# A minibinder against a RelE/ParE family toxin

The surface covered by this binder ran along two helices of its target, a type II toxin-antitoxin system RelE/ParE family toxin from the Rhizobium/Agrobacterium group. The binder was a helical protein of 90 residues. Nothing was measured: every structure and outcome here was computed.

Target: MPYEVVRHPLVKSDLLNITIFIGEYAGYDLAEAKIEQIEKTLHSLTDFPHIGNRRDEIYKDLRIAISAEKAVICFTVNDETMSIFIVCISYAGADWQARVKERG

Starting binder: KKKAKKIKIDAKEFLDFMSDYLDKHGLDDIKETIKEQVKKRPRSGSLSIEQILKIFDFFDERGEPRLAELFFRLVLRFLKKMHKRRKKKR

This is the structural model for those sequences.
């Protein structure tokens, strides 16, 4: 039942920018905890690929899941290949729709 | 966009941190690669977030995702150390 999760190359930059955003405002201990929560959500997709809400109107097969209270994880699910593609991760109101359009 | 302007990292301090960590964990083989990528950056003596992200891109474009993950964690540990240093005063 496990799905394969693949991340867009720019997801690492998403995570770094989120880390710095939280770390500079509230401390890097909290930033580390929030990143860990996001990573756990990403890992959980291997077992629970259909969590979150569908937003097919934005991009075909797009799903949005919330992690760490304010992180929006944007991903697509392909049930035929049993794979998940993480398109982007935004935090605290960053414009995830524009990011999906650029990367998707 | 002015994201790179929020944080500037001293390049020598970052390299010393990376070298110390990689030496302690027996990862000397990637240490020279990281040093080369940092030194290819502009000569300002500081690193912006944009420049750090380009080092991530270097590892990802070469198909070395494990090194990109290690680099991310080292950057996080460095930022945490520098932030604690800024908050500790005597």

On the target, Leu15, Leu16 and Ile20 formed a hydrophobic patch, with Lys12 to one side and Tyr28 to the other, among the acidic Glu24, Asp29 and Glu32. The binder presented mainly its third helix (Ile49, Leu53, Asp60) and its fourth (Phe72, Leu76, Leu79, Lys80, His83, Arg86). Each round made swaps in the baseline, the best design up to that point.

## The charged flanks

Round 1 compared K80M and K84H with the starting baseline, and predicted binding was worse. The binder's Lys80 had rested against the target's Tyr28 and formed salt bridges with Asp29 and Glu32. Methionine kept the ring contact but had no charge for the acids, while His84 lost a faint touch on target Asp29. The missing salt bridges were the likeliest cost.

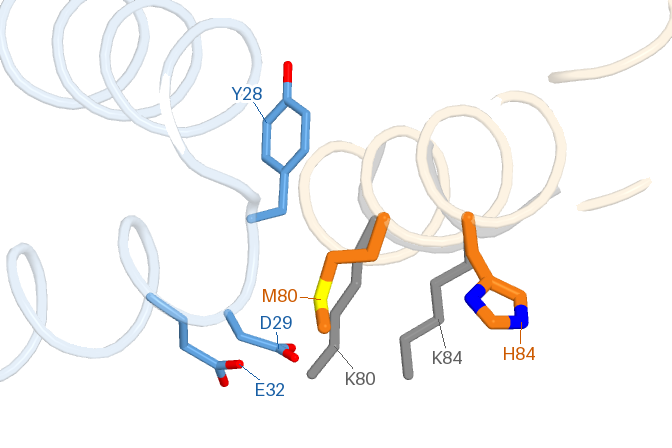
K80M and K84H near target Tyr28, Asp29 and Glu32, with old side chains gray, new ones orange and target residues blue. In every panel, a dashed line is a polar contact in that particular model; a bond that most other predictions lack is treated as absent in the text.

Round 2 modified the binder through K39R and F56M, and its predicted affinity rose. Position 39, in the second helix, made no lasting target contact either way. Phe56, in the third, had only grazed target Leu16, whereas the flexible Met56 lay against target Lys12. The binder's Ile49 also reached Leu16, its Leu53 reached Lys12, and its Lys5 paired with Glu24. The helix may have settled more snugly, though neither swap was tested alone. Both were kept.

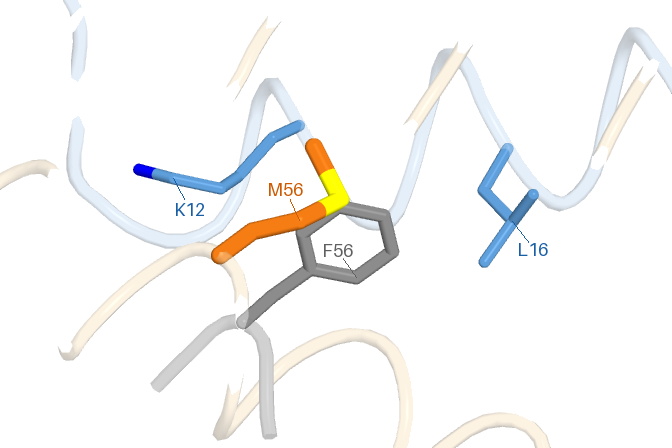
F56M beside target Lys12 and Leu16.

Once K6R and L76R were in the sequence, in round 3, expected affinity was lower. Position 6, in a loop, stayed off the target. Arg76 preserved leucine's contact with target Thr19 and added a salt bridge to Glu32, but the binder's Lys5 let go of Glu24. A new charge pair did not guarantee a better design, and the baseline stood.

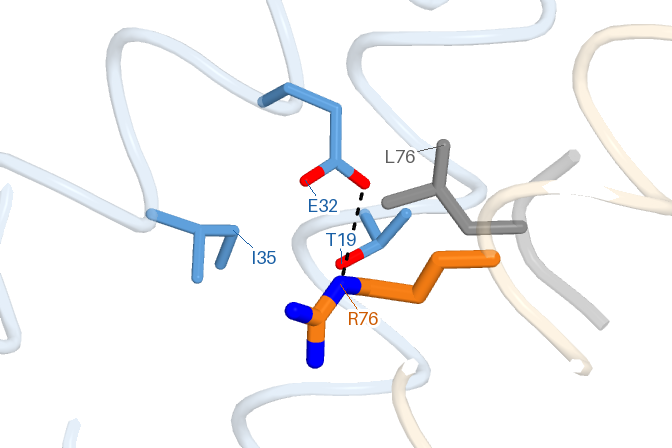
L76R with target Thr19, Glu32 and Ile35.

## The fourth helix and its neighbours

Round 4 made the swaps D60Y and L79S, and the outcome was a steep decline in predicted binding. The binder's Asp60 had paired with target Lys12, and its Leu79 had covered Ile20 and Tyr28. The variant could not be placed reliably, so its contacts were unknown. Removing a charge partner and a hydrophobic side chain together may have loosened both ends of the interface.

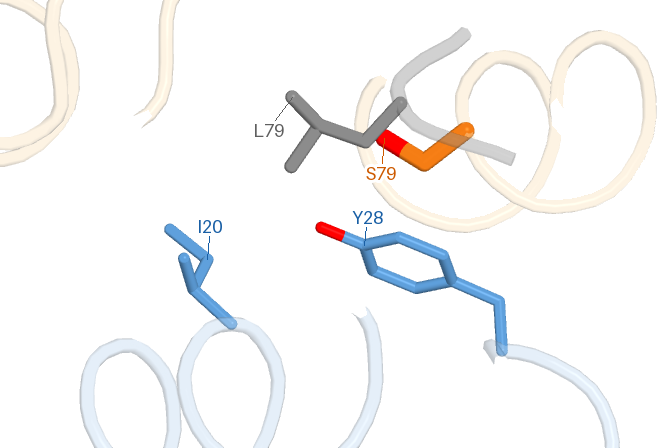
L79S with target Ile20 and Tyr28.

The round 5 variant, L79D with K80R, showed a large loss in computed affinity. Again no trustworthy placement emerged. Arginine retained the charge Lys80 had offered target Asp29, so suspicion fell more on Asp79, which put a carboxylate where leucine had met the target's nonpolar Ile20 and Tyr28.

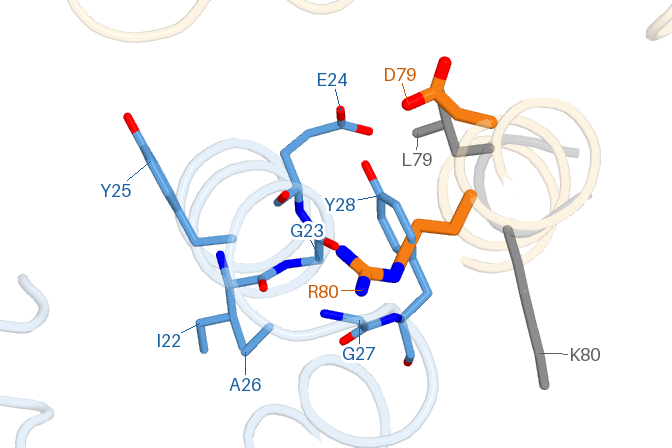
L79D and K80R, laid onto the earlier design's pose, beside the target stretch from Ile22 to Tyr28.

With F72W and L76R in round 6, modelled affinity appeared far lower than the baseline's. The binder's Phe72 had spanned target Leu15 and Leu16, but tryptophan held only Leu16. Arg76 touched target Thr19, as leucine had, without pairing with Glu32. The larger ring may have fitted the patch poorly.

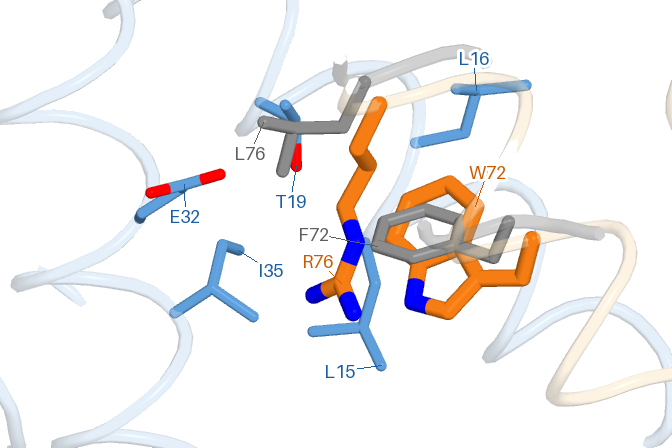
F72W and L76R with target Leu15, Leu16, Thr19, Glu32 and Ile35.

Round 7 set A68L and L76R against the baseline, and predicted binding was better. Arg76 lay along target Thr19 and Glu32 and formed a salt bridge with the latter, a natural use of its long stem and charged tip. Leu68 had no lasting target contact, like the alanine before it. The binder's Asp57 reached Lys12, while its Lys5 lost Glu24. Since L76R had also appeared in two poorer designs, the gain could not be assigned to it alone. Both swaps entered the baseline.

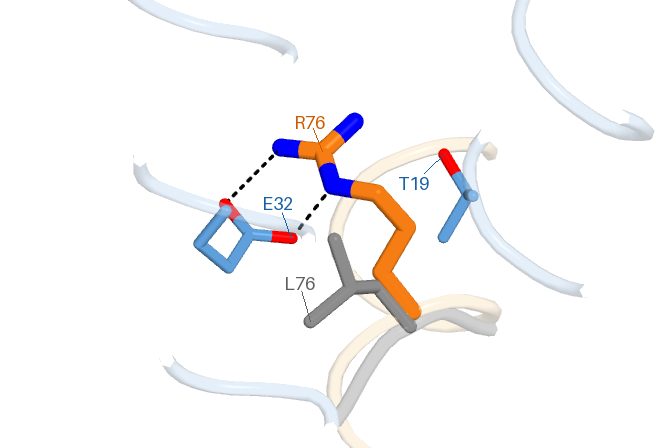
L76R with target Thr19 and Glu32.

In round 8 the binder was altered through M56F and F72Y, and its predicted affinity fell sharply. Restoring Phe56 traded a contact with target Lys12 for one with Leu16. Tyr72 kept Leu15 and Leu16 and also touched Lys12, yet the binder lost Asp57's contact with Lys12 and Arg76's salt bridge to Glu32. The bulkier pair may have nudged the helices out of position.

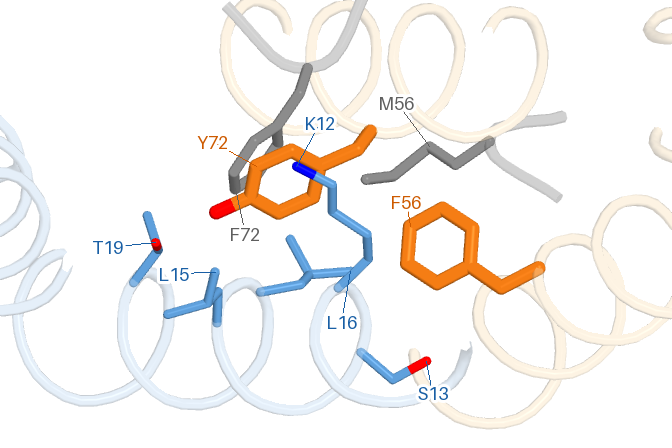
M56F and F72Y with target Lys12, Ser13, Leu15, Leu16 and Thr19.

## The binder's N-terminal region

With K5R and M18I in place for round 9, expected affinity was higher. Lys5, in a loop, had only brushed target Asn17, and Arg5 made no persistent contact. Neither methionine nor isoleucine engaged the target from position 18, in the first helix. The contacts did not explain this gain. Both swaps were carried forward.

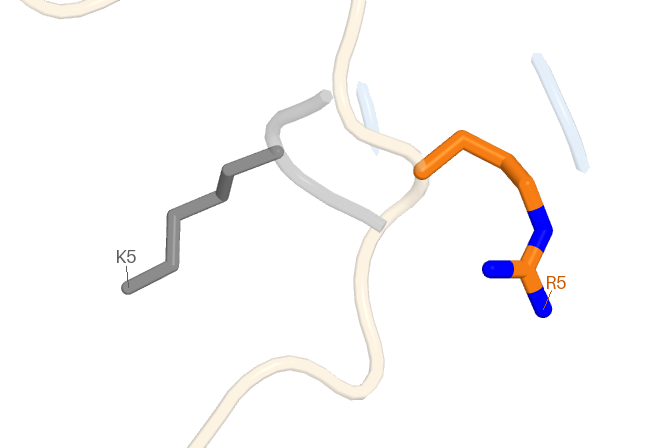
K5R, with the old binder laid onto the new pose and no target residue close enough to draw.

## Lys12 and the hydrophobic patch

Round 10 introduced D57E and D60R, and predicted binding declined greatly. Both binder aspartates had formed salt bridges with target Lys12. Glu57 kept the charge but lost the contact, and Arg60, now charged like the lysine, lay against target Pro9 instead. The binder's Glu69 and Phe72 picked up Lys12, but its Ile49 and Leu53 came off Leu16. Disturbing the charge pairs seemed to unsettle the nearby packing too.

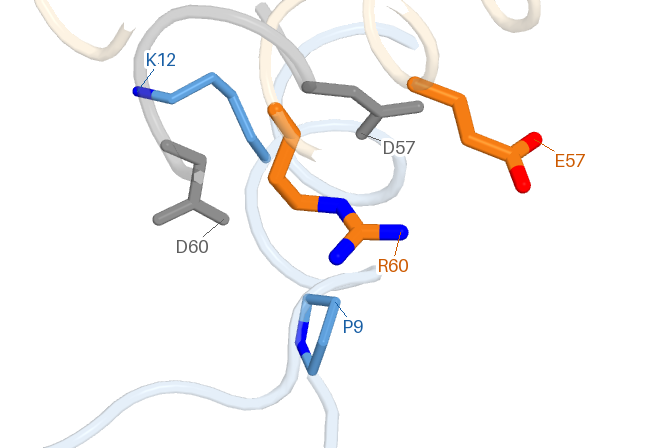
D57E and D60R with target Pro9 and Lys12.

Round 11's variant, L53I with F72Y, suffered a large loss in computed affinity. The binder's Leu53 had touched target Ser13 and Leu16, while isoleucine, branched nearer the backbone, reached only Ser13. Tyr72 held Leu16 and hydrogen-bonded to target Thr19 but gave up Leu15. The new polar bond apparently could not repay the lost hydrophobic cover.

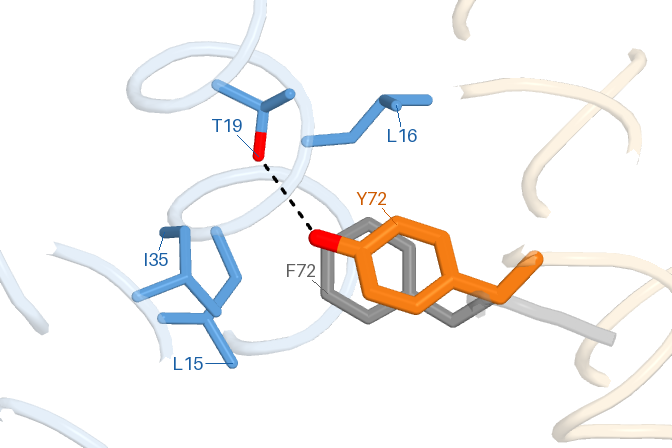
F72Y with target Leu15, Leu16, Thr19 and Ile35.

## Across the site, from Lys12 to Glu32

For M56Q and L79A, in round 12, modelled affinity seemed far below the baseline's. The binder's Met56 had leaned on target Lys12 and its Leu79 on Tyr28, and the variant had no dependable placement. Glutamine is more polar than methionine and alanine much shorter than leucine, so both plausibly weakened nonpolar packing.

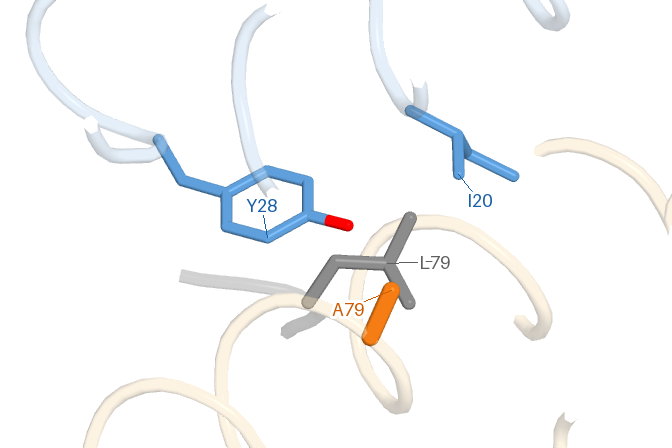
L79A with target Ile20 and Tyr28.

Round 13 compared I49A and L79K with the baseline, and predicted binding was far worse. The binder's Ile49 had covered target Leu16 and Ile20, and its Leu79 had met Tyr28. The binder shifted, leaving Ala49 just skimming Glu24 and Tyr28, and Lys79 just skimming Asp29. The original hydrophobic pair had probably helped fix its position.

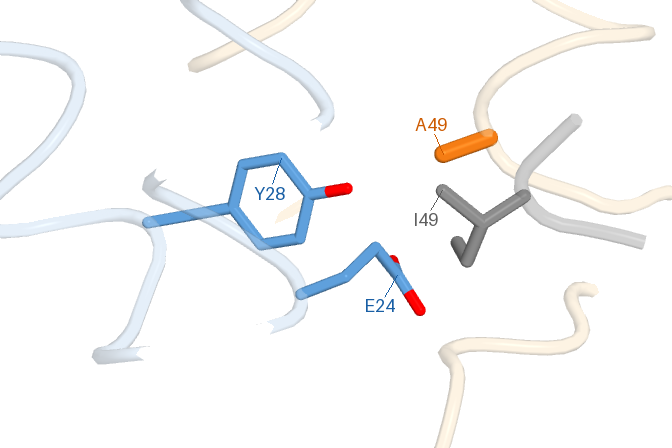
I49A with target Glu24 and Tyr28, the old binder laid onto the new pose.

Through L68D and K80I, round 14 brought a steep fall in predicted affinity. Leu68 had only grazed target Lys12, and Asp68 formed a salt bridge with it. Ile80 stayed against target Tyr28 but could not pair with Asp29, and the binder's His83 lost Glu24. As in round 1, ring contact without charge seemed insufficient at position 80, although losing Leu68 may also have mattered.

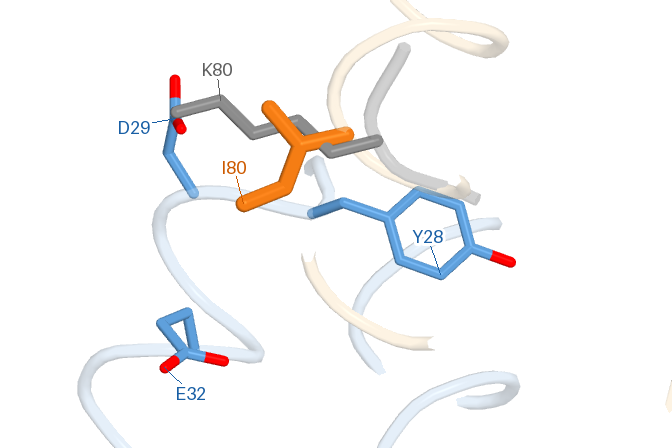
K80I with target Tyr28, Asp29 and Glu32.

Once round 15 put in M56I and D60Y, expected affinity was much lower. The binder's Met56 and Asp60 had both contacted target Lys12, the aspartate through a salt bridge. No reliable arrangement was found for the variant. Tyrosine removed the charge, and the stiffer isoleucine may have lacked methionine's reach.

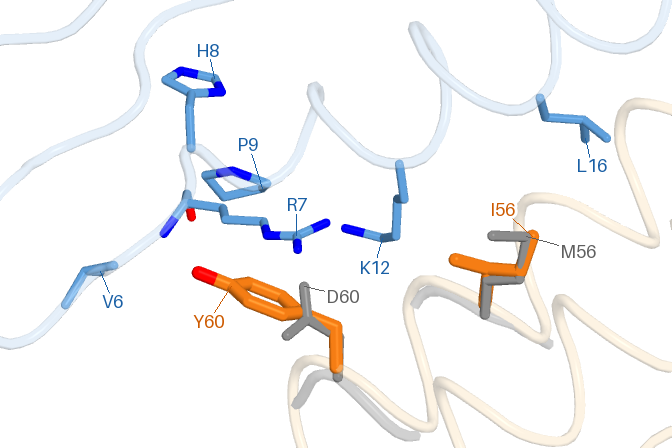
M56I and D60Y, laid onto the earlier design's pose, near target His8, Pro9, Lys12 and Leu16.

Round 16 changed the binder by F72M and L79K, and the result was a large decline in predicted binding. Where Phe72 had covered target Leu15 and Leu16, methionine only brushed Lys12 and Leu15. Lys79 kept leucine's contact with target Tyr28 and added a salt bridge to Glu24, but the binder's Ile49 lost Leu16. Uncovering the patch probably outweighed the added charge pair.

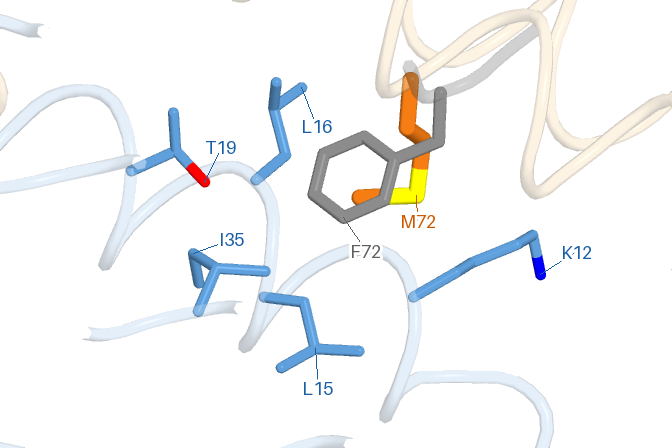
F72M with target Lys12, Leu15, Leu16, Thr19 and Ile35.

The round 17 variant, R76L with R86E, showed essentially no change in computed affinity. Leu76 touched target Thr19 and Glu32, and the binder's Arg77 took over the salt bridge to Glu32. Glu86 lost arginine's pairing with target Glu24, and the binder's Ile49 left Leu16. The neighbouring arginine may have compensated in part, and the baseline was retained.

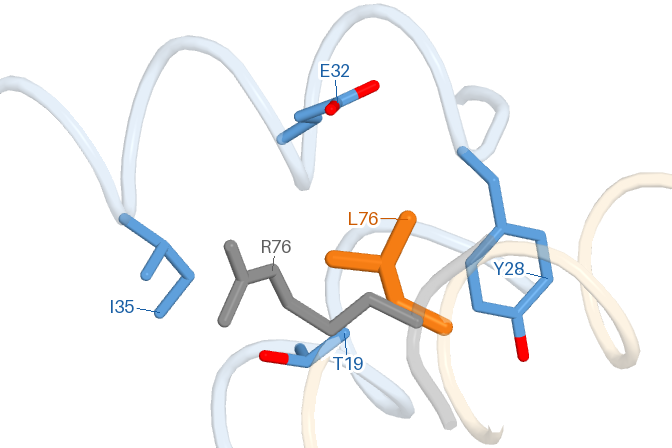
R76L with target Thr19, Tyr28, Glu32 and Ile35.

## What the target wants from a binder

The best design was the baseline from round 9, carrying K5R, M18I, K39R, F56M, A68L and L76R. It was predicted to bind far better than the starting design, with a confidently modelled interface.

Final binder: KKKARKIKIDAKEFLDFISDYLDKHGLDDIKETIKEQVRKRPRSGSLSIEQILKIMDFFDERGEPRLLELFFRLVRRFLKKMHKRRKKKR

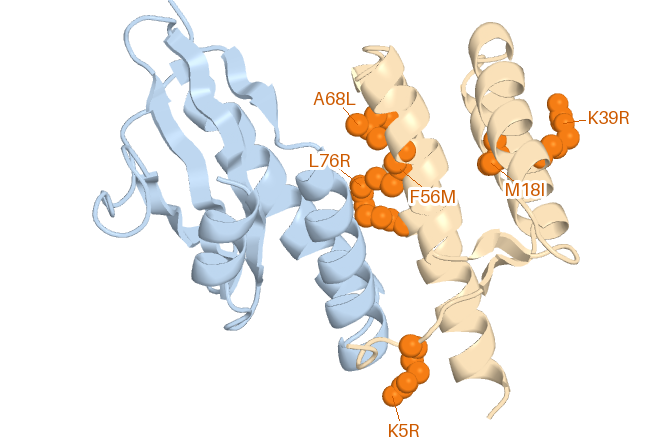
The final complex, with the target pale blue, the binder pale orange and side chains that differ from the start as orange spheres.

Because swaps came in pairs, lessons about single positions remained inferences. The predictions favored a well-fitted hydrophobic centre: binder Ile49, Leu53 and Phe72 over target Leu15, Leu16 and Ile20, and Leu79 against Tyr28. Every variant with tryptophan, tyrosine or methionine at 72, or a small or charged residue at 79, fared far worse.

Around that centre they favored complementary charge. Target Lys12 was best met by binder Asp57 and Asp60, with a flexible Met56 alongside. On the acidic flank, binder Lys80 supplied both a stem for Tyr28 and a charge for Asp29, with His83 also against the ring. Arg76 and Arg86 paired with target Glu32 and Glu24 but appeared replaceable, at least together.

The predictions argued against removing the charge at binder positions 60 or 80, and against accepting a new salt bridge or hydrogen bond at the price of hydrophobic cover on target Leu15 and Leu16.